# Editing a minibinder against a beta/gamma crystallin

Target, a beta/gamma crystallin from Edaphobacter modestus (possibly a single domain): MRRGSLLFLSVILLGAKQQPAHYPLPKSADITIGQPQWKQGDIDADSCRQYHLTPEQIRKQFRTYRLLSPGDVHDSYTVFQCWINGTVKVAGKTFTWESRPGNLMETNWPDGAKKMLGGKPSGELKD

Starting minibinder, 64 residues: METKKEIYRAISEYFKERGMKGEASYYLLFAESPDSDDEEFEEVIESFRFNPPEDFEEFLRLLQ

In silico complex, binder last:
């Protein structure tokens, strides 16, 4: 048998949907922002009391934070003991979020399933 | 605009048929919201254009 060529097997990588999706809010979304909260007995209560979010910051978080696994949160983020709870209302449905310093958010937007979103890891925090 | 909402519903159905519930819900919420302006429509559709469905090639022509 005189086959001098070996067909090289091409590996086709179908990478669609491999990157974490982020879910920007519609412009029509109605954002409600609660009061800052903190863990009882935390020595940083005065700093937590000054924690503040605007609707623009919330829209930016939904636009720019990426989906995190539990391992991502554990390995790369500081979970501050301050947070603000809020909601977004879209198409008559209400979704919840909890935003923390250190670029972390927990939310059930847009499908009702709980998820963690994050921006730059805490060591790069200033926005 | 009915055309933008029809496009959102079609994208939602595409993902729903593939078991991608998060994406399906997301696009359905836009279809059920007040009409997107052109800027919002372009932004929301941009991620879909980077992962076009093979089965909806004619659909891409509607997005222009």
């Amino acid at each position: 048998m005189r086959r001098g060529s070996l067909l090289f097997l091409s590996v086709i990588l179908l990478g669609a949907k491999q990157q974490p999706a982020h879910y920007p809010l519609p412009k029509s979304a109605d954002i409600t922002i609660g009061q800052p909260q903190w863990k009882q007995g935390d020595i940083d209560a005065d700093s937590c009391r000054q924690y503040h979010l605007t609707p623009e910051q919330i829209r930016k978080q939904f636009r720019t934070y990426r989906l995190l696994s539990p391992g991502d949160v554990h390995d790369s983020y500081t979970v501050f003991q301050c947070w603000i709870n809020g909601t977004v209302k879209v198409a008559g449905k209400t979704f919840t979020w909890e935003s923390r310093p250190g670029n972390l958010m927990e939310t059930n937007w847009p499908d009702g399933a709980k998820k963690m979103l994050g921006g730059k890891p805490s060591g790069e925090l200033k926005d | 605009m009915e055309t933008k909402k029809e496009i959102y519903r079609a994208i939602s159905e595409y993902f729903k048929e593939r078991g991608m519930k998060g994406e399906a819900s997301y696009y359905l919420l836009f279809a059920e919201s007040p009409d997107s302006d052109d800027e919002e429509f372009e932004e929301v559709i941009e991620s879909f254009r980077f992962n076009p469905p093979e089965d909806f090639e004619e659909f891409l022509r509607l997005l222009q």

The starting site combined a target loop, Tyr23 to Ser28, with a hydrophobic patch of Val90, Phe95, Trp109 and Pro110. The binder's second helix placed Leu29 on the patch and Tyr26 and Phe30 against the loop, while its Asp37, Glu39 and Glu40 gathered around target Lys27.

All structures and binding effects here were inferred by computation, not observed. Each mutant was made from and compared with the reference, the best design up to that point.

## Lys21Leu/Glu40Ala

Lys21Leu/Glu40Ala was predicted to be very harmful, and the mutant could not be placed reliably. Binder Lys21 had no lasting target contact, whereas Glu40 had rested against target Lys27 and hydrogen-bonded to its backbone. Alanine's side chain cannot make that bond, a plausible cause.

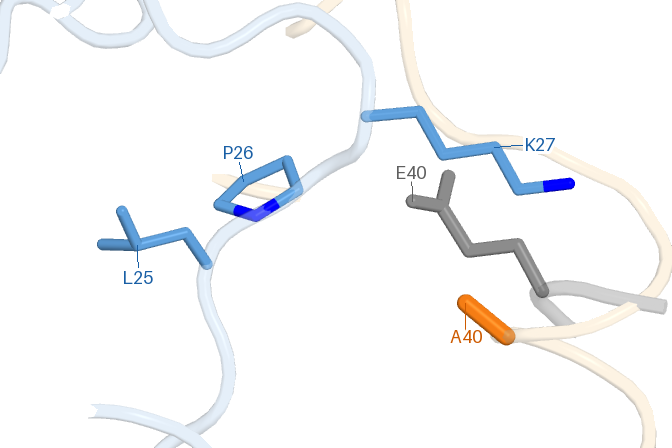
Glu40Ala near target Leu25, Pro26 and Lys27, with the old side chain gray, the new orange and the target blue. Here and below, any dashes link polar atoms that lie close in one sampled model; the description keeps to bonds found in a majority of the models.

## Glu2Met/Phe50Gly

Glu2Met/Phe50Gly was predicted to be helpful and became the reference. Binder position 2 made no steady contact either way, and Gly50 only grazed target Gln19, so the contacts did not explain the gain.

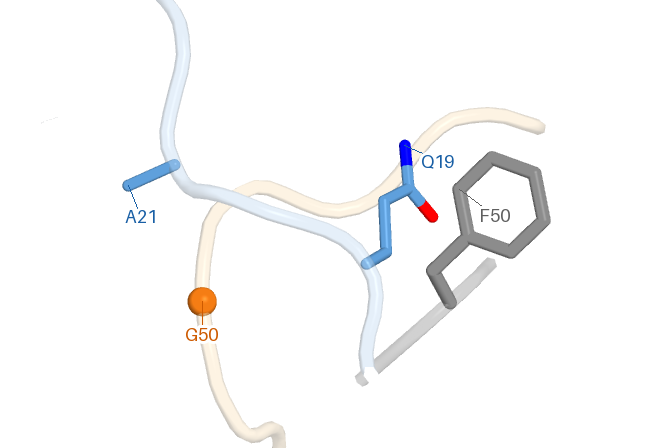
Phe50Gly near target Gln19 and Ala21.

## Glu43Trp/Gly50Trp

The prediction for Glu43Trp/Gly50Trp was harmful. Binder Trp43 lay against target Pro24 as glutamate had, and Trp50 reached target Gln19 and Pro20. The added contact perhaps failed to repay the cost of accommodating two bulky rings.

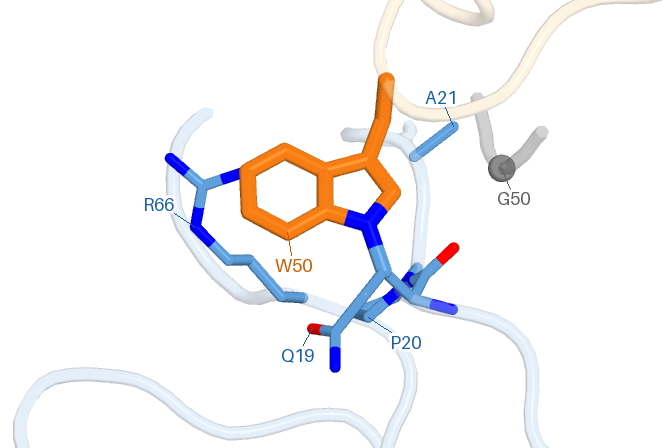
Gly50Trp with target Gln19, Pro20, Ala21 and Arg66.

## Glu40Ile/Phe48Tyr

Glu40Ile/Phe48Tyr was computed to be strongly harmful. Binder Ile40, lacking a polar tip, lost the hydrogen bond to the target Lys27 backbone and only brushed Leu25 and Pro26. Binder Asp37 traded its Lys27 salt bridge for contacts with target Pro26 and Ser28. Position 48 lost only a faint touch on target Gln19, making disruption around Lys27 the likelier cause.

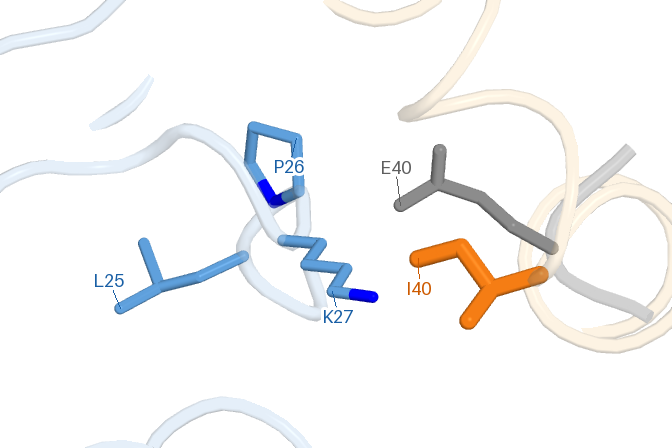
Glu40Ile beside target Leu25, Pro26 and Lys27.

## Ser33Phe/Glu43Leu

Together, Ser33Phe/Glu43Leu were predicted to be very harmful, leaving no trustworthy complex. The binder's small Ser33 had skimmed target Pro26, Ser28, Val90 and Ala91, where a phenyl ring may not fit. Replacing Glu43, which had lain on target Pro24, could also have contributed.

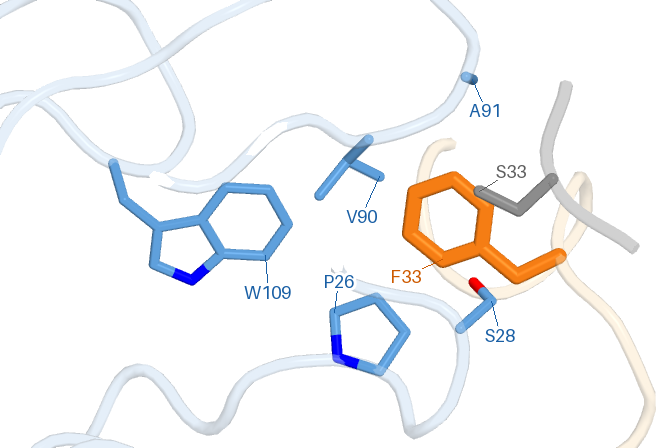
Ser33Phe among target Pro26, Ser28, Val90, Ala91 and Trp109.

## Glu32Tyr/Pro34Gln

Glu32Tyr/Pro34Gln was modelled as severely harmful. Binder Tyr32 kept a light touch on target Ala91 but not Lys93, and Gln34 still met Ser28. Elsewhere, binder Glu43 left target Pro24 and Glu23 gained target Pro20. These modest changes explained little, though losing proline may have loosened the binder's loop.

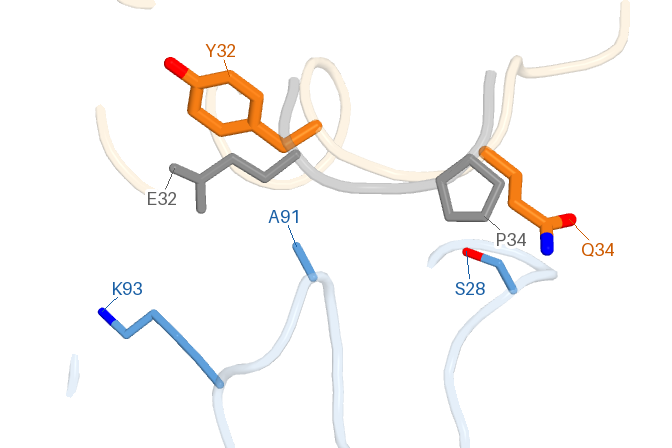
Glu32Tyr and Pro34Gln near target Ser28, Ala91 and Lys93.

## Tyr26Arg/Glu43Arg

A very harmful effect was predicted for Tyr26Arg/Glu43Arg, with no dependable placement. Binder Tyr26 had contacted target Tyr23, Trp109 and Pro110 and hydrogen-bonded to the backbone of Pro24, a residue Glu43 also touched. Two positive charges probably suited this largely nonpolar surface poorly.

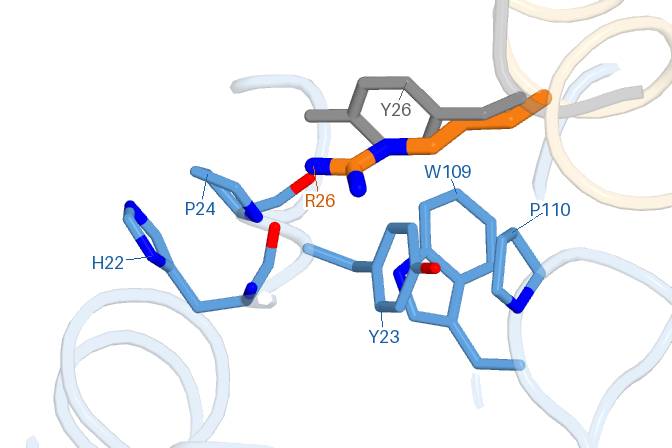
Tyr26Arg overlaid on the earlier pose, with target Tyr23, Pro24, Trp109 and Pro110.

## Leu29Phe/Phe30Leu

The swap Leu29Phe/Phe30Leu was predicted to be highly harmful, and its binding mode was uncertain. Binder Leu29 had fitted against target Val90, Phe95, Trp109 and Pro110, and Phe30 against Pro26. Both positions stayed hydrophobic, suggesting that shape mattered too.

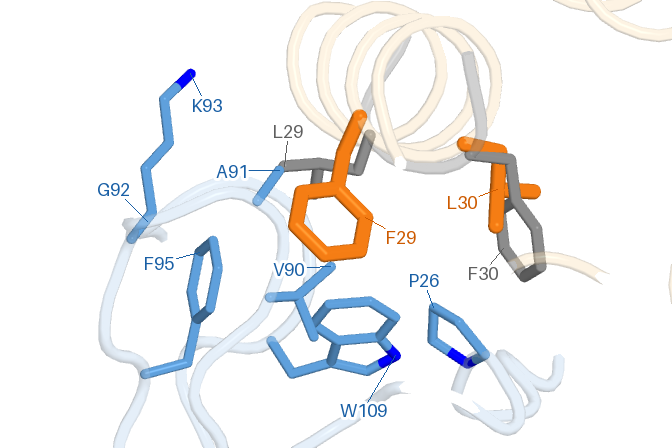
Leu29Phe and Phe30Leu overlaid on the earlier pose, near target Pro26, Val90, Phe95 and Trp109.

## Ser25Arg/Leu29Phe

Ser25Arg/Leu29Phe came out as very harmful in the prediction. Yet binder Arg25 added a hydrogen bond to the target Asp111 backbone, and Phe29 kept the hydrophobic patch while reaching target Lys93. Only binder Glu43's contact with target Pro24 disappeared. The contacts gave no clear reason, though both Phe29 mutants fared badly, hinting that the ring was too large.

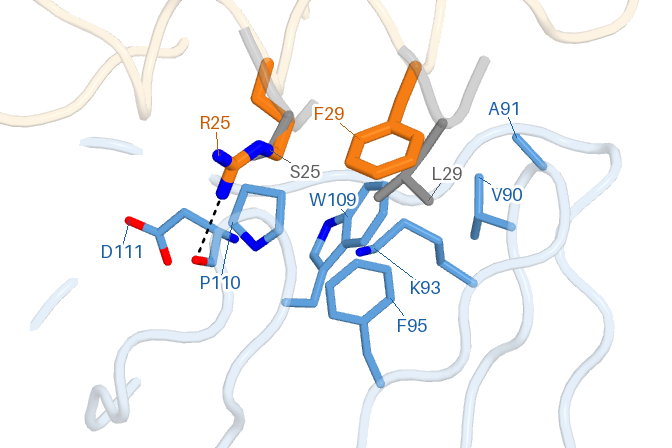
Ser25Arg and Leu29Phe with target Val90, Lys93, Phe95, Trp109 and Asp111.

## Pro52Asn/Leu63Arg

Pro52Asn/Leu63Arg, predicted to be helpful, was carried forward. Neither position steadily touched the target before or after, but the binder shifted. Its Glu43 formed a salt bridge with the target's own Arg63, and its Asn51 hydrogen-bonded to the target His22 backbone. The benefit was presumably indirect and could not be assigned to either edit.

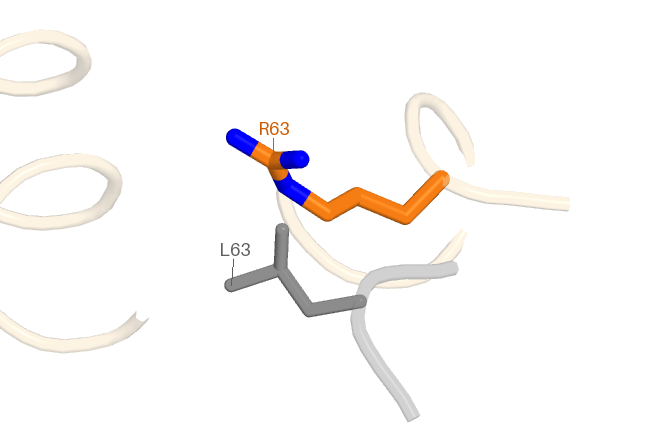
Leu63Arg, with no target residue near enough to draw.

## Phe30Leu/Asp37Glu

Phe30Leu/Asp37Glu was predicted to be harmful. Binder Leu30 still met target Pro26, and Glu37 kept the salt bridge to target Lys27 but no longer lay against it. The binder moved, separating its Leu29 from target Val90 and breaking its Glu39 salt bridge to Lys27. Even conservative edits apparently disturbed their neighbours.

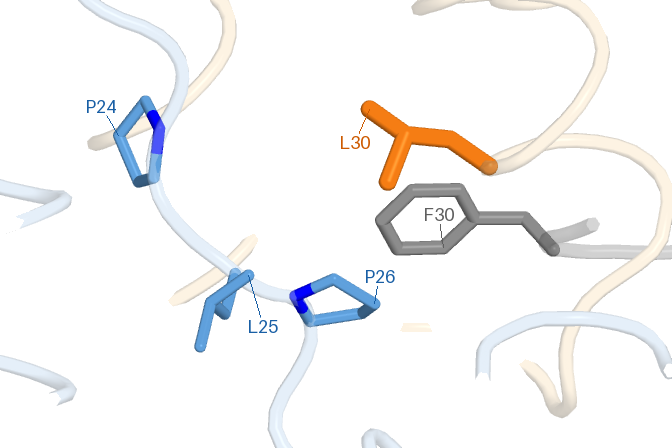
Phe30Leu beside target Pro24, Leu25 and Pro26.

## Tyr26Asn/Ser47Ala

The computed effect of Tyr26Asn/Ser47Ala was helpful, making this mutant the reference. Binder Asn26 gave up target Trp109 but kept Tyr23, Pro110 and the Pro24 backbone hydrogen bond, while Ala47 lost serine's contact with target His22.

The binder resettled, bringing its Glu23 onto target Tyr23 and its Ser25 onto Pro110 and Asp111, at the expense of some packing by its Asp37, Glu40 and Glu43. The shorter residue 26 may have let the second helix sit closer.

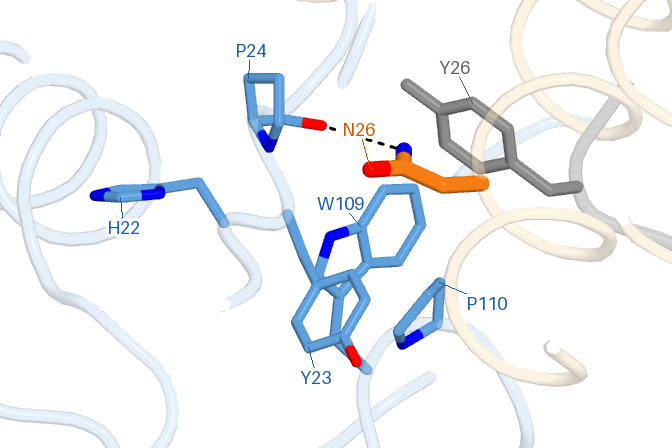
Tyr26Asn with target His22, Tyr23, Pro24, Trp109 and Pro110.

## Leu29Ile/Asp37Arg

Leu29Ile/Asp37Arg was predicted to be severely harmful, and no convincing complex emerged. Arginine put a positive charge where binder Asp37 had paired with target Lys27, probably causing repulsion. Isoleucine, which branches nearer the backbone than leucine, may also have fitted the hydrophobic patch less well.

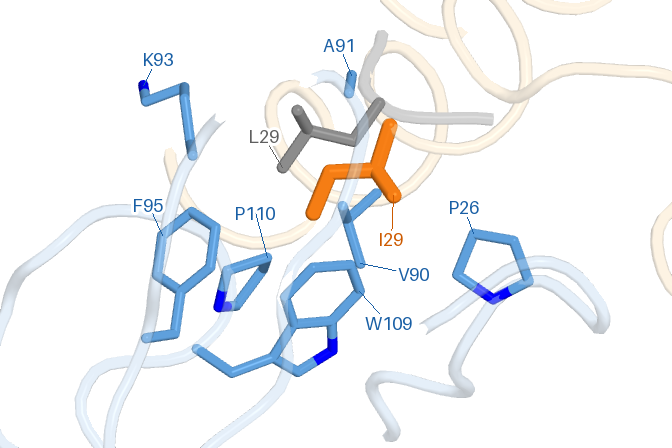
Leu29Ile overlaid on the earlier pose, near target Val90, Phe95, Trp109 and Pro110.

## Ser25Ala/Asn26Tyr

Ser25Ala/Asn26Tyr was predicted to be harmless but no real improvement, so the reference stayed. Binder Ala25 kept target Asp111 and lost Pro110, while Tyr26 regained Trp109 and retained the backbone hydrogen bond. Packing by binder Asp37, Glu40 and Glu43 returned, as Glu23 left target Tyr23 and Phe30 left Pro24 and Leu25. The exchanges seemed to balance, which cautioned against crediting Asn26 alone for the earlier gain.

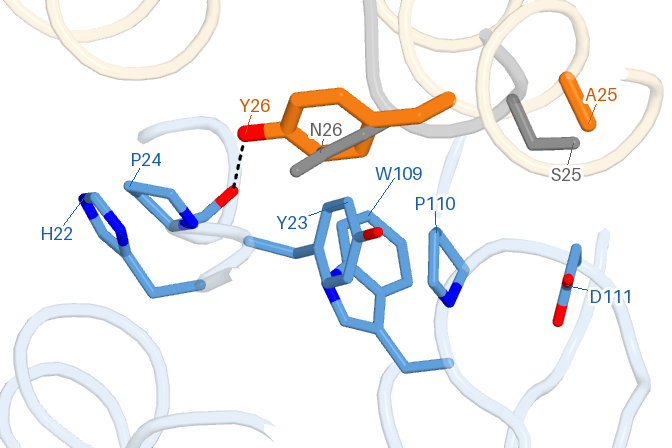
Ser25Ala and Asn26Tyr near target Tyr23, Pro24, Trp109, Pro110 and Asp111.

## Ser25Gly/Glu40Asn

For Ser25Gly/Glu40Asn the prediction was very harmful, with the binder's position unresolved. Glycine removed the side chain that had met target Pro110 and Asp111 and may have weakened the helix. Asparagine, shorter than glutamate and uncharged, perhaps could not hold target Lys27.

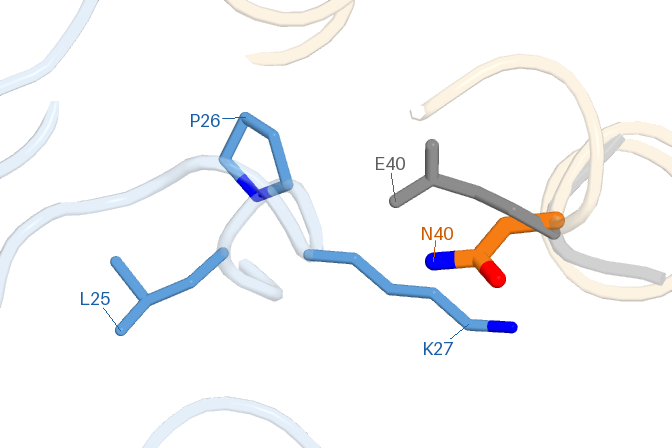
Glu40Asn overlaid on the earlier pose, beside target Leu25, Pro26 and Lys27.

## Glu40Tyr/Glu54Ala

Glu40Tyr/Glu54Ala was modelled as strongly harmful. Binder Tyr40 still lay against target Lys27, but its hydrogen bond moved to the Leu25 backbone, and binder Glu39 lost its Lys27 salt bridge. Ala54 also gave up glutamate's salt bridge with target Lys17. Weaker pairing with both lysines was a likely cause.

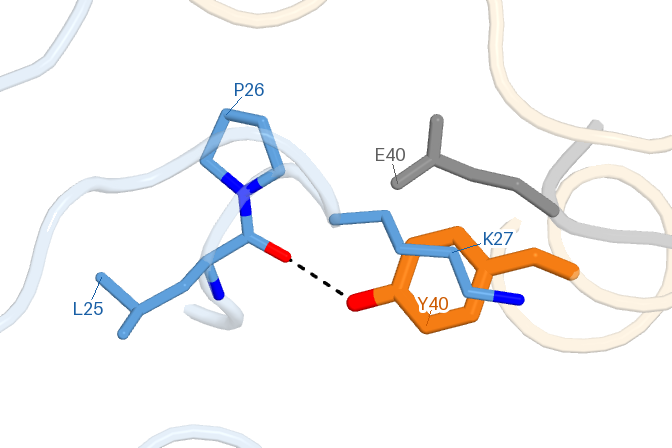
Glu40Tyr near target Leu25, Pro26 and Lys27.

## Asn26Arg/Glu54Asp

Asn26Arg/Glu54Asp was predicted to be harmful. Binder Arg26 kept target Tyr23 and Pro110 but lost the Pro24 backbone hydrogen bond, and Asp54, one carbon shorter, no longer held target Lys17. The binder shifted, its Glu23 and Ser25 losing contacts. New ones with target Lys27, Lys93 and Trp109 apparently did not compensate.

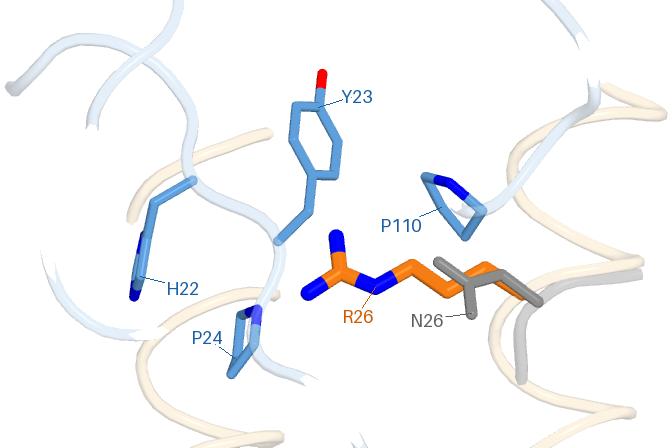
Asn26Arg with target His22, Tyr23, Pro24 and Pro110.

## The resulting design

The best design came from the Tyr26Asn/Ser47Ala mutant and carried Glu2Met/Tyr26Asn/Ser47Ala/Phe50Gly/Pro52Asn/Leu63Arg. It was predicted to be far better than the start, with a confidently modelled interface.

Final sequence: MMTKKEIYRAISEYFKERGMKGEASNYLLFAESPDSDDEEFEEVIEAFRGNNPEDFEEFLRLRQ

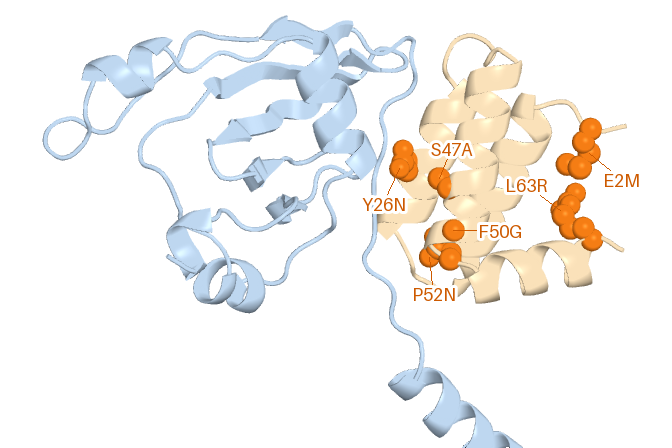
The final complex, with the target pale blue, the binder pale orange and side chains changed from the start as orange spheres.

## What the target wants from a binder

The predictions favored a hydrophobic centre, with binder Leu29 on target Val90, Phe95, Trp109 and Pro110, and binder Phe30 along target Pro24 to Pro26. Beside it, they favored asparagine or tyrosine at binder position 26, hydrogen-bonded to the target Pro24 backbone, and small residues nearby: serine or alanine at 25 and serine at 33, followed by Pro34. They also favored acidic partners for the target's lysines, with binder Asp37, Glu39 and Glu40 around Lys27, and Glu54 reaching Lys17.

Because edits came in pairs, blame for any single one remained an inference. Still, every mutant that replaced binder Leu29 or Glu40 was predicted to be very harmful. The predictions also disfavored mutants with arginine at 26 or 37, leucine at 30, bulky rings at 33 or 50, a replacement for Glu43, or a shorter side chain at 54.